Mutating an antibody against Gar1

The target was the H/ACA RNA-protein complex protein Gar1 from Nitrososphaerota: MEEVGTVLRRARSGMVIVKLKREPKEGQVLCDSKGRPVGKVVEVFGPVRSPYASLMPKTDRVEGLLGEKVFTRD

The starting antibody Fv, numbered sequentially along each chain, was: VH: EVQLVESGGGLVKPGGSLRLSCAASGFTVGDFHMNWVRQAPGKGLEWVGRILDKAFDPPTDYAAPVKGRFTISRDDSKNTLYLQMNSLKSEDTAVYYCTTSLVAIGKGSLGSYWGQGTLVTVSS VL: QSVLTQPPSVSGAPGQRVTISCTGSSSNILGRNSVYWYQQLPGTAPKLIIYGNDDRPSGVPDRFSASKSGPSASLAITGLQAEDEADYYCQSRLRRGGTLMVFGTGTKVTVL

A model of the two together, with the target as the first chain:
């Protein structure tokens, strides 16, 4: 698993917002440190030097993930 | 119910200015990434620009043909998105739509909301 | 010059299947970014019918489906009905300095 970024917040749009350290592909599923799905990448946005992702959540426990790292599964 | 209503279109001479409004109801406009999309008569859709939600203090992004001439802004107290258009050209003639980015619409589904558009005609 | 190219028109009889292609001018544009599809009925605003390459918003009939492979995406309409007569646009994103949205050239679907 490779680290992608950190869960920043739940947007009012219903999406999970991730502050990215590297850009995933849209449609990629991101996971927590235990490999459990967090969400599917809907959009990568923001400046290229300060990117974010919006995730369609795949978990009911988004609040428990705030500040946690997210990863790709290889 | 979510609704977007554009206004402020009309006839304007080349080189002129016009400000379009997009009034939102059923949601708070600052909570979403918002876009302007235009469609010249009989032509396809063309993206104009985008403003991120208020949590990101926007970098706005613009299509090349309008960059430097058009400015997107938001007034949270009026729940309204704006498009300021300066140095208008005949090729700016189009119906202008405001729309949301992809948002949750219930039942685990995503969607986007669109207004019905306002016509801008740039002609002598 | 358009980044996403669609056929200008396709047609079919009621009950038939039609497909609409959407081809990126570069293999990278559709390789990293999801494709969206919009339906625009005459005189109305566009409506999102496919997001994330192949997902339907709630309320969109399952006779609409889509896929993406390499530099190309496809929208399929099965069981074609008179109300499907509309213009259809693909849309994707391009990350270049920021995020740009790009629409396809559009396809008119005619129901015979």
């Amino acid at each position: 698993m490779e680290e992608v970024g950190t869960v920043l917040r739940r947007a009012r749009s219903g999406m999970v917002i991730v502050k990215l350290k590297r850009e995933p592909k849209e449609g990629q599923v991101l996971c927590d440190s235990k490999g459990r799905p967090v969400g599917k990448v809907v959009e990568v946005f923001g400046p290229v030097r300060s990117p974010y992702a919006s995730l369609m959540p795949k978990t009911d426990r988004v609040e428990g993930l705030l500040g946690e790292k997210v990863f790709t599964r290889d | 119910e979510v609704q977007l209503v554009e206004s402020g279109g009309g006839l304007v001479k080349p080189g002129g200015s016009l400000r379009l409004s997009c009034a939102a109801s059923g949601f708070t406009v600052g909570d979403f990434h918002m876009n302007w999309v235009r469609q010249a008569p009989g032509k396809g859709l063309e993206w104009v620009g985008r403003i991120l939600d208020k949590a990101f203090d926007p970098p706005t992004d613009y299509a090349a043909p309008v960059k430097g001439r058009f400015t997107i802004s938001r007034d949270d107290s009026k729940n309204t998105l704006y498009l300021q258009m300066n140095s208008l050209k005949s090729e700016d003639t189009a119906v202008y739509y405001c729309t949301t980015s992809l948002v949750a619409i219930g039942k685990g589904s995503l969607g986007s909301y669109w207004g019905q558009g306002t016509l801008v005609t740039v002609s002598s | 010059q358009s980044v996403l190219t669609q056929p200008p028109s396709v047609s079919g009889a009621p009950g038939q299947r039609v497909t609409i292609s959407c081809t990126g001018s570069s293999s990278n544009i559709l390789g990293r970014n999801s494709v969206y599809w919009y339906q625009q009925l005459p005189g109305t605003a566009p409506k999102l019918i496919i997001y994330g390459n192949d997902d339907r918003p709630s309320g969109v009939p399952d006779r609409f489906s889509a896929s993406k492979s390499g530099p190309s995406a496809s929208l399929a309409i099965t069981g074609l009905q008179a109300e499907d007569e509309a213009d259809y646009y693909c849309q994707s994103r391009l990350r270049r300095g920021g995020t740009l949205m790009v629409f396809g050239t559009g396809t008119k679907v005619t129901v015979l």

Every structure and binding outcome here was computed, not measured.

Trial 1. Taken together, heavy D53E + light Y36W were predicted to favor binding, and became the working design. In CDR-H2, the longer glutamate kept the salt bridge to target R9. In CDR-L1, tryptophan gave up the tyrosine's hydrogen bond to the target V42 backbone, while light R95 gained one to the target P47 backbone. Neither mutation could be credited alone.

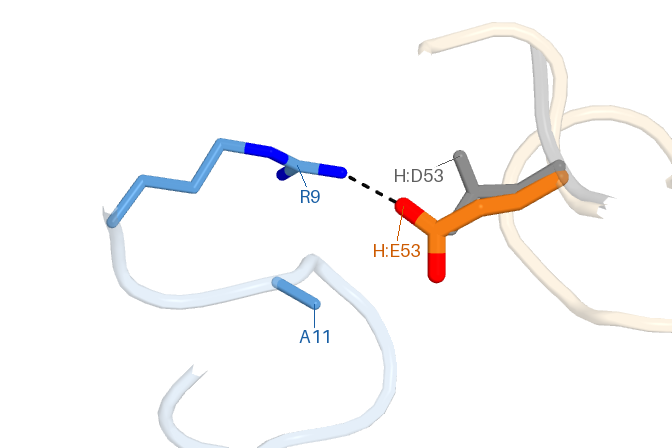
Heavy D53E near target R9 and A11, with the old side chain gray, the new one orange and the target's residues blue. Each close-up shows one of several predicted models, with close polar atoms joined by dashes; the description keeps to bonds found in a majority of the models.

Trial 2. With heavy D31E + light R95P, predicted binding came out far weaker than for the working design. The CDR-H1 glutamate preserved the salt bridge to target R12. In CDR-L3, arginine had paired with target E23, lain against V44, F45 and V48, and hydrogen-bonded to the G46 and P47 backbone. Proline kept none of this and may also have distorted the loop.

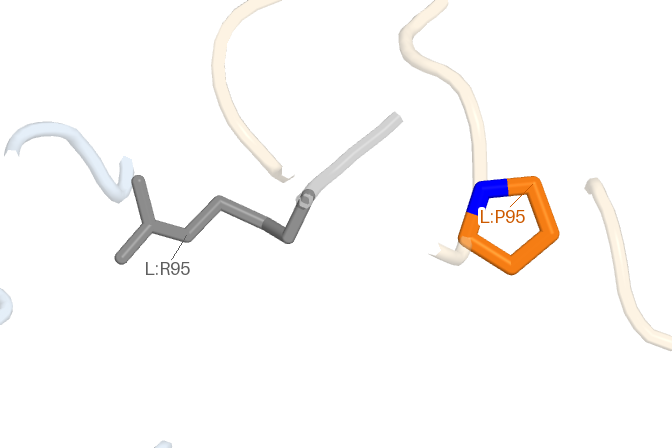
Light R95P, with the old binder laid onto the new pose and no target residue close enough to draw.

Trial 3. Light R95S + light G97V left the predicted affinity about unchanged, and were not kept. Serine also lost the arginine's contacts, and the neighboring CDR-L3 valine only grazed target V48. So those contacts seemed less essential than they looked.

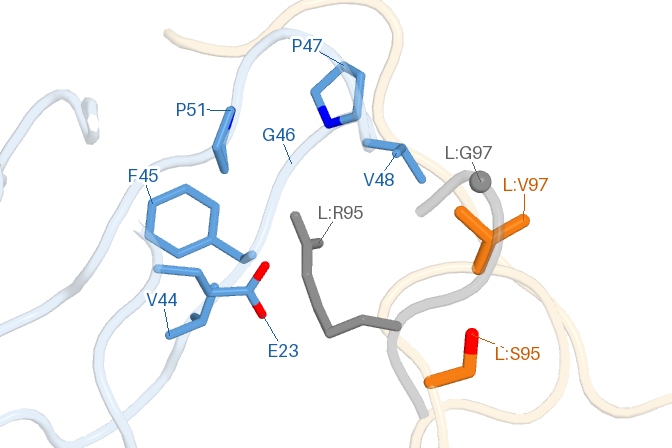
Light R95S + light G97V by target E23, V44 to V48, and P51.

Trial 4. As a pair, heavy S101D + light D55K appeared in the model to strongly disfavor binding. No reliable pose emerged, so we can only reason from the old contacts. The CDR-L2 lysine replaced an aspartate paired with target K40, and the CDR-H3 aspartate replaced a serine near target E43. Both could have brought like charges together.

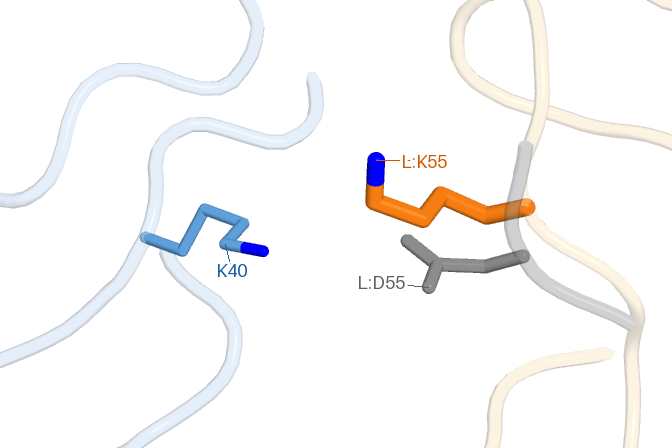
Light D55K and target K40.

Trial 5. With heavy F32Y + heavy S101R, computed binding was far weaker. The CDR-H1 tyrosine still rested on target S13. The arginine found no lasting partner, although the serine had been near target E43, and light R95 lost touch with target F45. Perhaps arginine was too bulky for this spot.

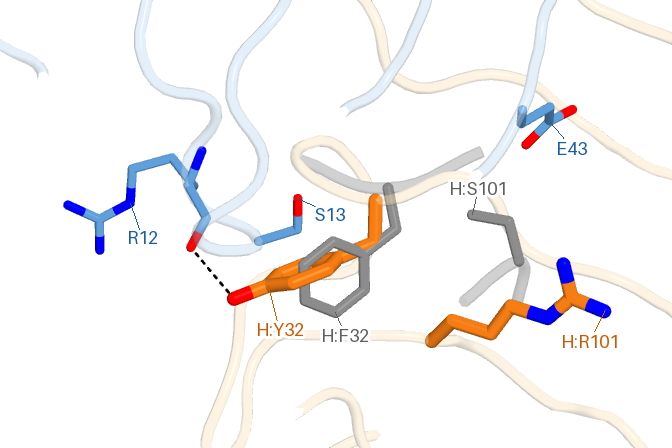
Heavy F32Y + heavy S101R near target R12, S13 and E43.

Trial 6. Heavy L110I + light R95G hardly altered the predicted affinity, and the working design stayed. The CDR-H3 isoleucine held target M56 but let go of M15, while heavy L102 picked up M56. Glycine, like serine, shed the arginine's contacts with no evident net cost.

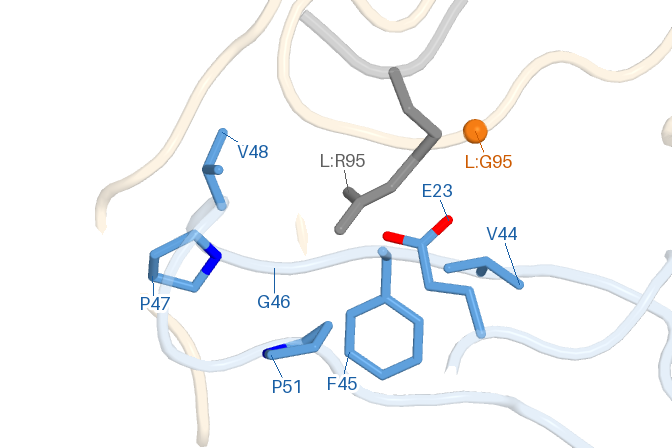
Light R95G by target E23, V44 to V48, and P51.

Trial 7. Together, heavy R50W + heavy S109Y looked binding-neutral in the prediction, and were set aside. In CDR-H2, tryptophan traded a salt bridge with target E43 for packing against E43 and F45. Heavy S101 gained a hydrogen bond to E43, possibly compensating. CDR-H3 position 109 made no stable contact before or after.

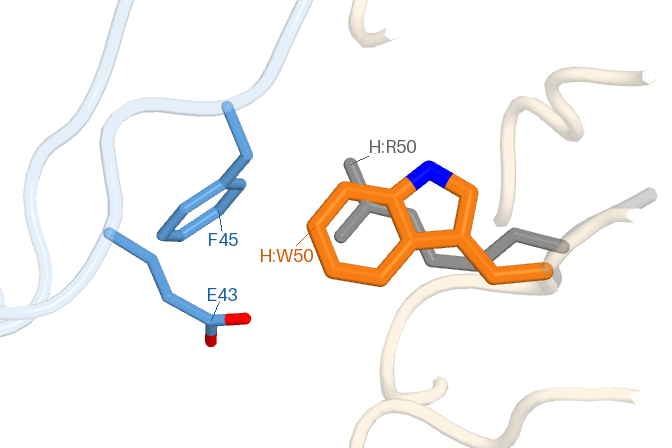
Heavy R50W beside target E43 and F45.

Trial 8. With heavy R50L + heavy L110Q, predicted binding came out about equal to the working design, which stood. Leucine lost the bridge to target E43 and made no replacement, suggesting that the bridge was dispensable. Glutamine, like isoleucine before it, kept target M56 and lost M15.

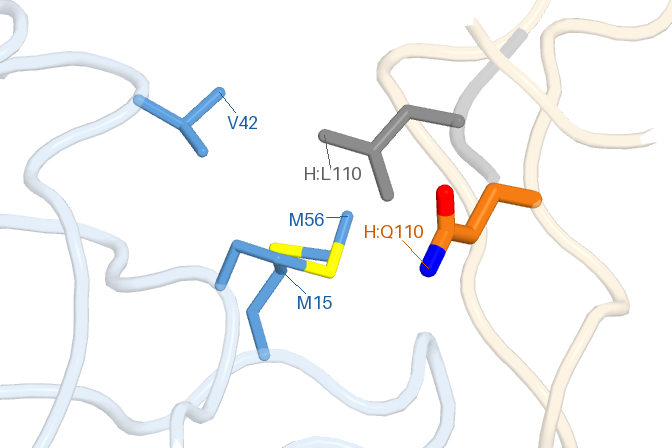
Heavy L110Q near target M15, V42 and M56.

Trial 9. Heavy F56W + light N33D sharply decreased the predicted affinity, leaving no trustworthy pose. The CDR-H2 phenylalanine had sat against target F45 and Y52, where tryptophan may have been too large. The CDR-L1 asparagine had touched target E26, which could repel an aspartate.

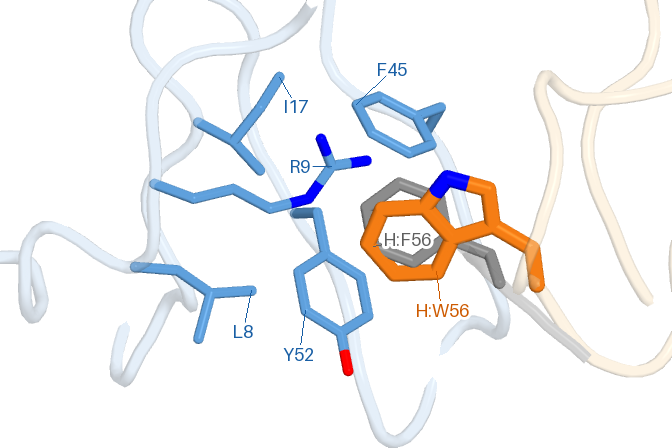
Heavy F56W among target L8, R9, I17, F45 and Y52.

Trial 10. Taken together, light G98L + light T99R were predicted to disfavor binding. Both CDR-L3 positions had only brushed the target, and leucine did no more. The new arginine paired with target E23 and lay on V44 and F45, but light R95 lost its hold on V44, F45 and G46. The two arginines probably competed for one patch.

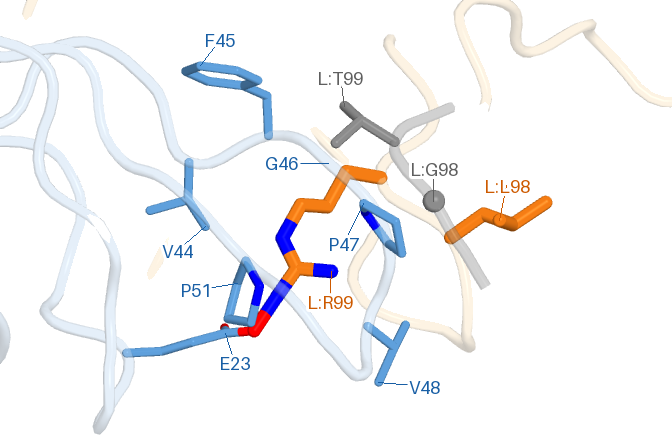
Light G98L + light T99R by target E23, V44 to V48, and P51.

Trial 11. With heavy R50K + light R95K, modelled binding came out far weaker, although both charges were conserved. Heavy K50 still bridged to target E43, while light K95 lost all the arginine's contacts. Since serine and glycine had done likewise without a net penalty, the contacts did not explain the drop.

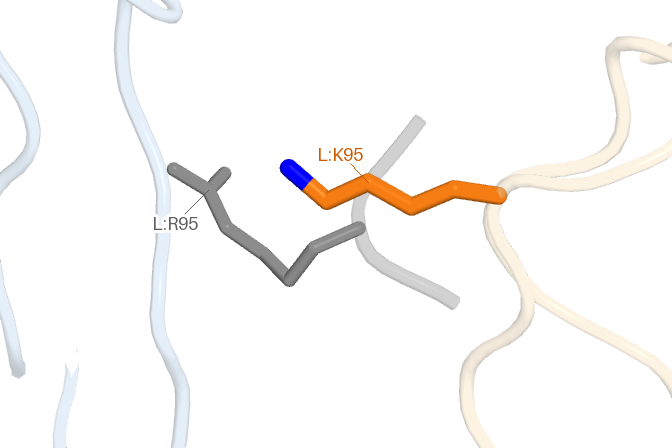
Light R95K, with the old binder laid onto the new pose and no target residue within drawing range.

Trial 12. Heavy I105R + light N33Y increased the predicted affinity, and both entered the working design. Tyrosine lay against target E26, as asparagine had, and CDR-H3 position 105 still had no steady partner. Around it, heavy L102 replaced L110 on target M56, heavy A104 met target G14, and heavy K107 met target P57. A resettled loop may have been the benefit.

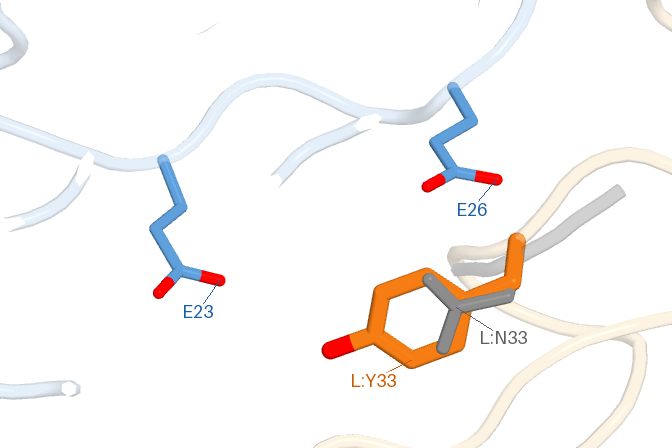
Light N33Y near target E23 and E26.

Trial 13. In combination, heavy F32K + heavy F56M appeared in the model to strongly disfavor binding. Lysine still touched target S13. Methionine kept target F45 but lost Y52, and heavy K107 left target P57. Recalling the tryptophan result, we might infer that phenylalanine best fitted this aromatic patch, though neither mutation at 56 was isolated.

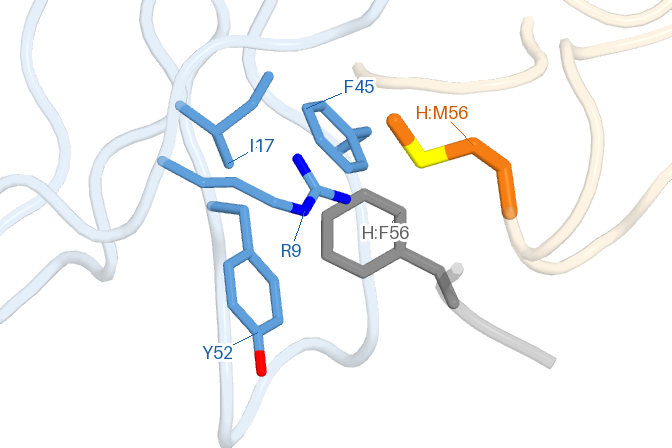
Heavy F56M among target R9, I17, F45 and Y52.

Trial 14. With heavy G108K + light L100I, predicted binding came out stronger, and both were carried forward. The CDR-H3 lysine only skimmed target M56, as glycine had, and neither residue at CDR-L3 position 100 held a contact. Light Y51, in the framework, gained packing on target V42, while heavy K107 lost target P57. Any benefit was probably indirect.

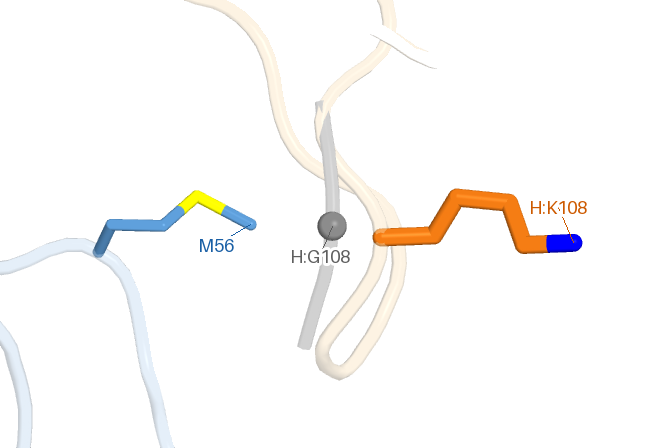
Heavy G108K near target M56.

Trial 15. Heavy R50E + light D54Y greatly decreased the predicted affinity. Glutamate put a negative charge beside target E43, and the CDR-L2 tyrosine gave up a salt bridge to target K40. Light Y51 also lost target V42 and M56, and light G52 its hydrogen bond to K40. Repulsion and a loosened CDR-L2 could both have contributed.

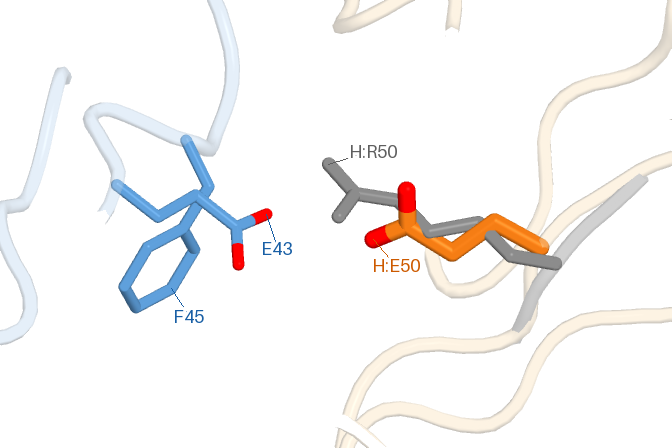
Heavy R50E beside target E43 and F45.

Trial 16. Together, heavy F32Y + light Y33W were predicted to be binding-neutral, and were not adopted. Heavy Y32 kept target S13, and tryptophan added target V44 to its contact with E26. This tolerance of F32Y pointed toward heavy S101R as the problem in trial 5, although the background had changed.

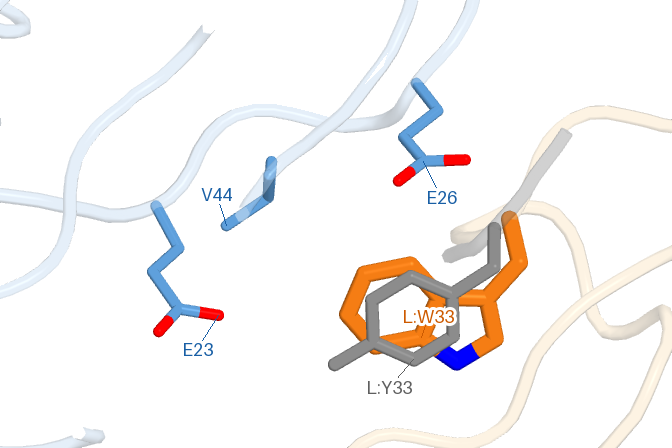
Light Y33W near target E23, E26 and V44.

Trial 17. With light Y33T + light S34A, computed binding was about equal to the working design, which was retained. Both CDR-L1 residues still touched target E26. Alanine lost the serine's side-chain hydrogen bond but kept the backbone one, and light R95 gained a bond to the target V44 backbone. Neither ring nor hydroxyl seemed essential.

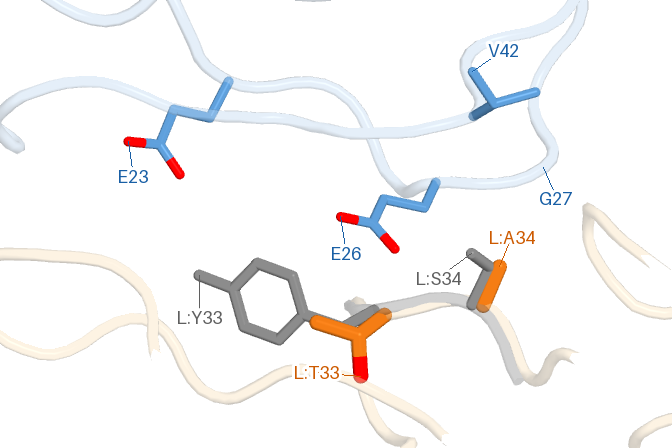
Light Y33T + light S34A near target E23, E26, G27 and V42.

The best design was therefore that of trial 14, combining heavy D53E + I105R + G108K with light N33Y + Y36W + L100I. It was predicted to bind far better than the start, with a confidently modelled interface: VH: EVQLVESGGGLVKPGGSLRLSCAASGFTVGDFHMNWVRQAPGKGLEWVGRILEKAFDPPTDYAAPVKGRFTISRDDSKNTLYLQMNSLKSEDTAVYYCTTSLVARGKKSLGSYWGQGTLVTVSS VL: QSVLTQPPSVSGAPGQRVTISCTGSSSNILGRYSVWWYQQLPGTAPKLIIYGNDDRPSGVPDRFSASKSGPSASLAITGLQAEDEADYYCQSRLRRGGTIMVFGTGTKVTVL

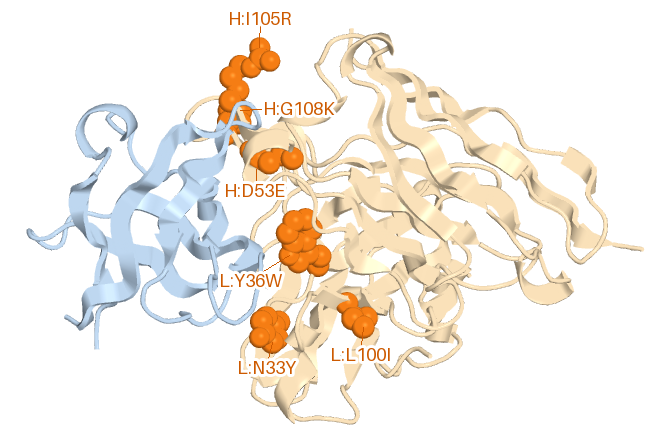
The final complex, with the target pale blue, the binder pale orange and the side chains that differ from the start as orange spheres.

So what did the predictions favor against Gar1? First came packing on the target's exposed hydrophobic residues. Heavy H33, L52 and F56 covered target F45, with phenylalanine apparently preferred at 56, where it also reached Y52. Heavy L102 and light W36 and Y51 covered target V42, and heavy A104 and light Y51 met M56.

They also favored complementary charges: acids at heavy 53 for target R9 and at light 54 and 55 for K40, with heavy K107 facing D60 and light R93 facing E26 in the final model. Backbone hydrogen bonds tied heavy A104 to target S13, and light R32 and S34 to E26. Some positions were forgiving: light 33 accepted varied neutral residues, and the arginines at heavy 50 and light 95 could give way to certain uncharged ones without apparent gain or loss.

The predictions argued against like charges near target K40, E43 or E26, a charged residue at heavy 101, proline at light 95, lysines at heavy 50 and light 95 together, and a second arginine at light 99. Each of these warnings came from paired mutations, so each remains an inference.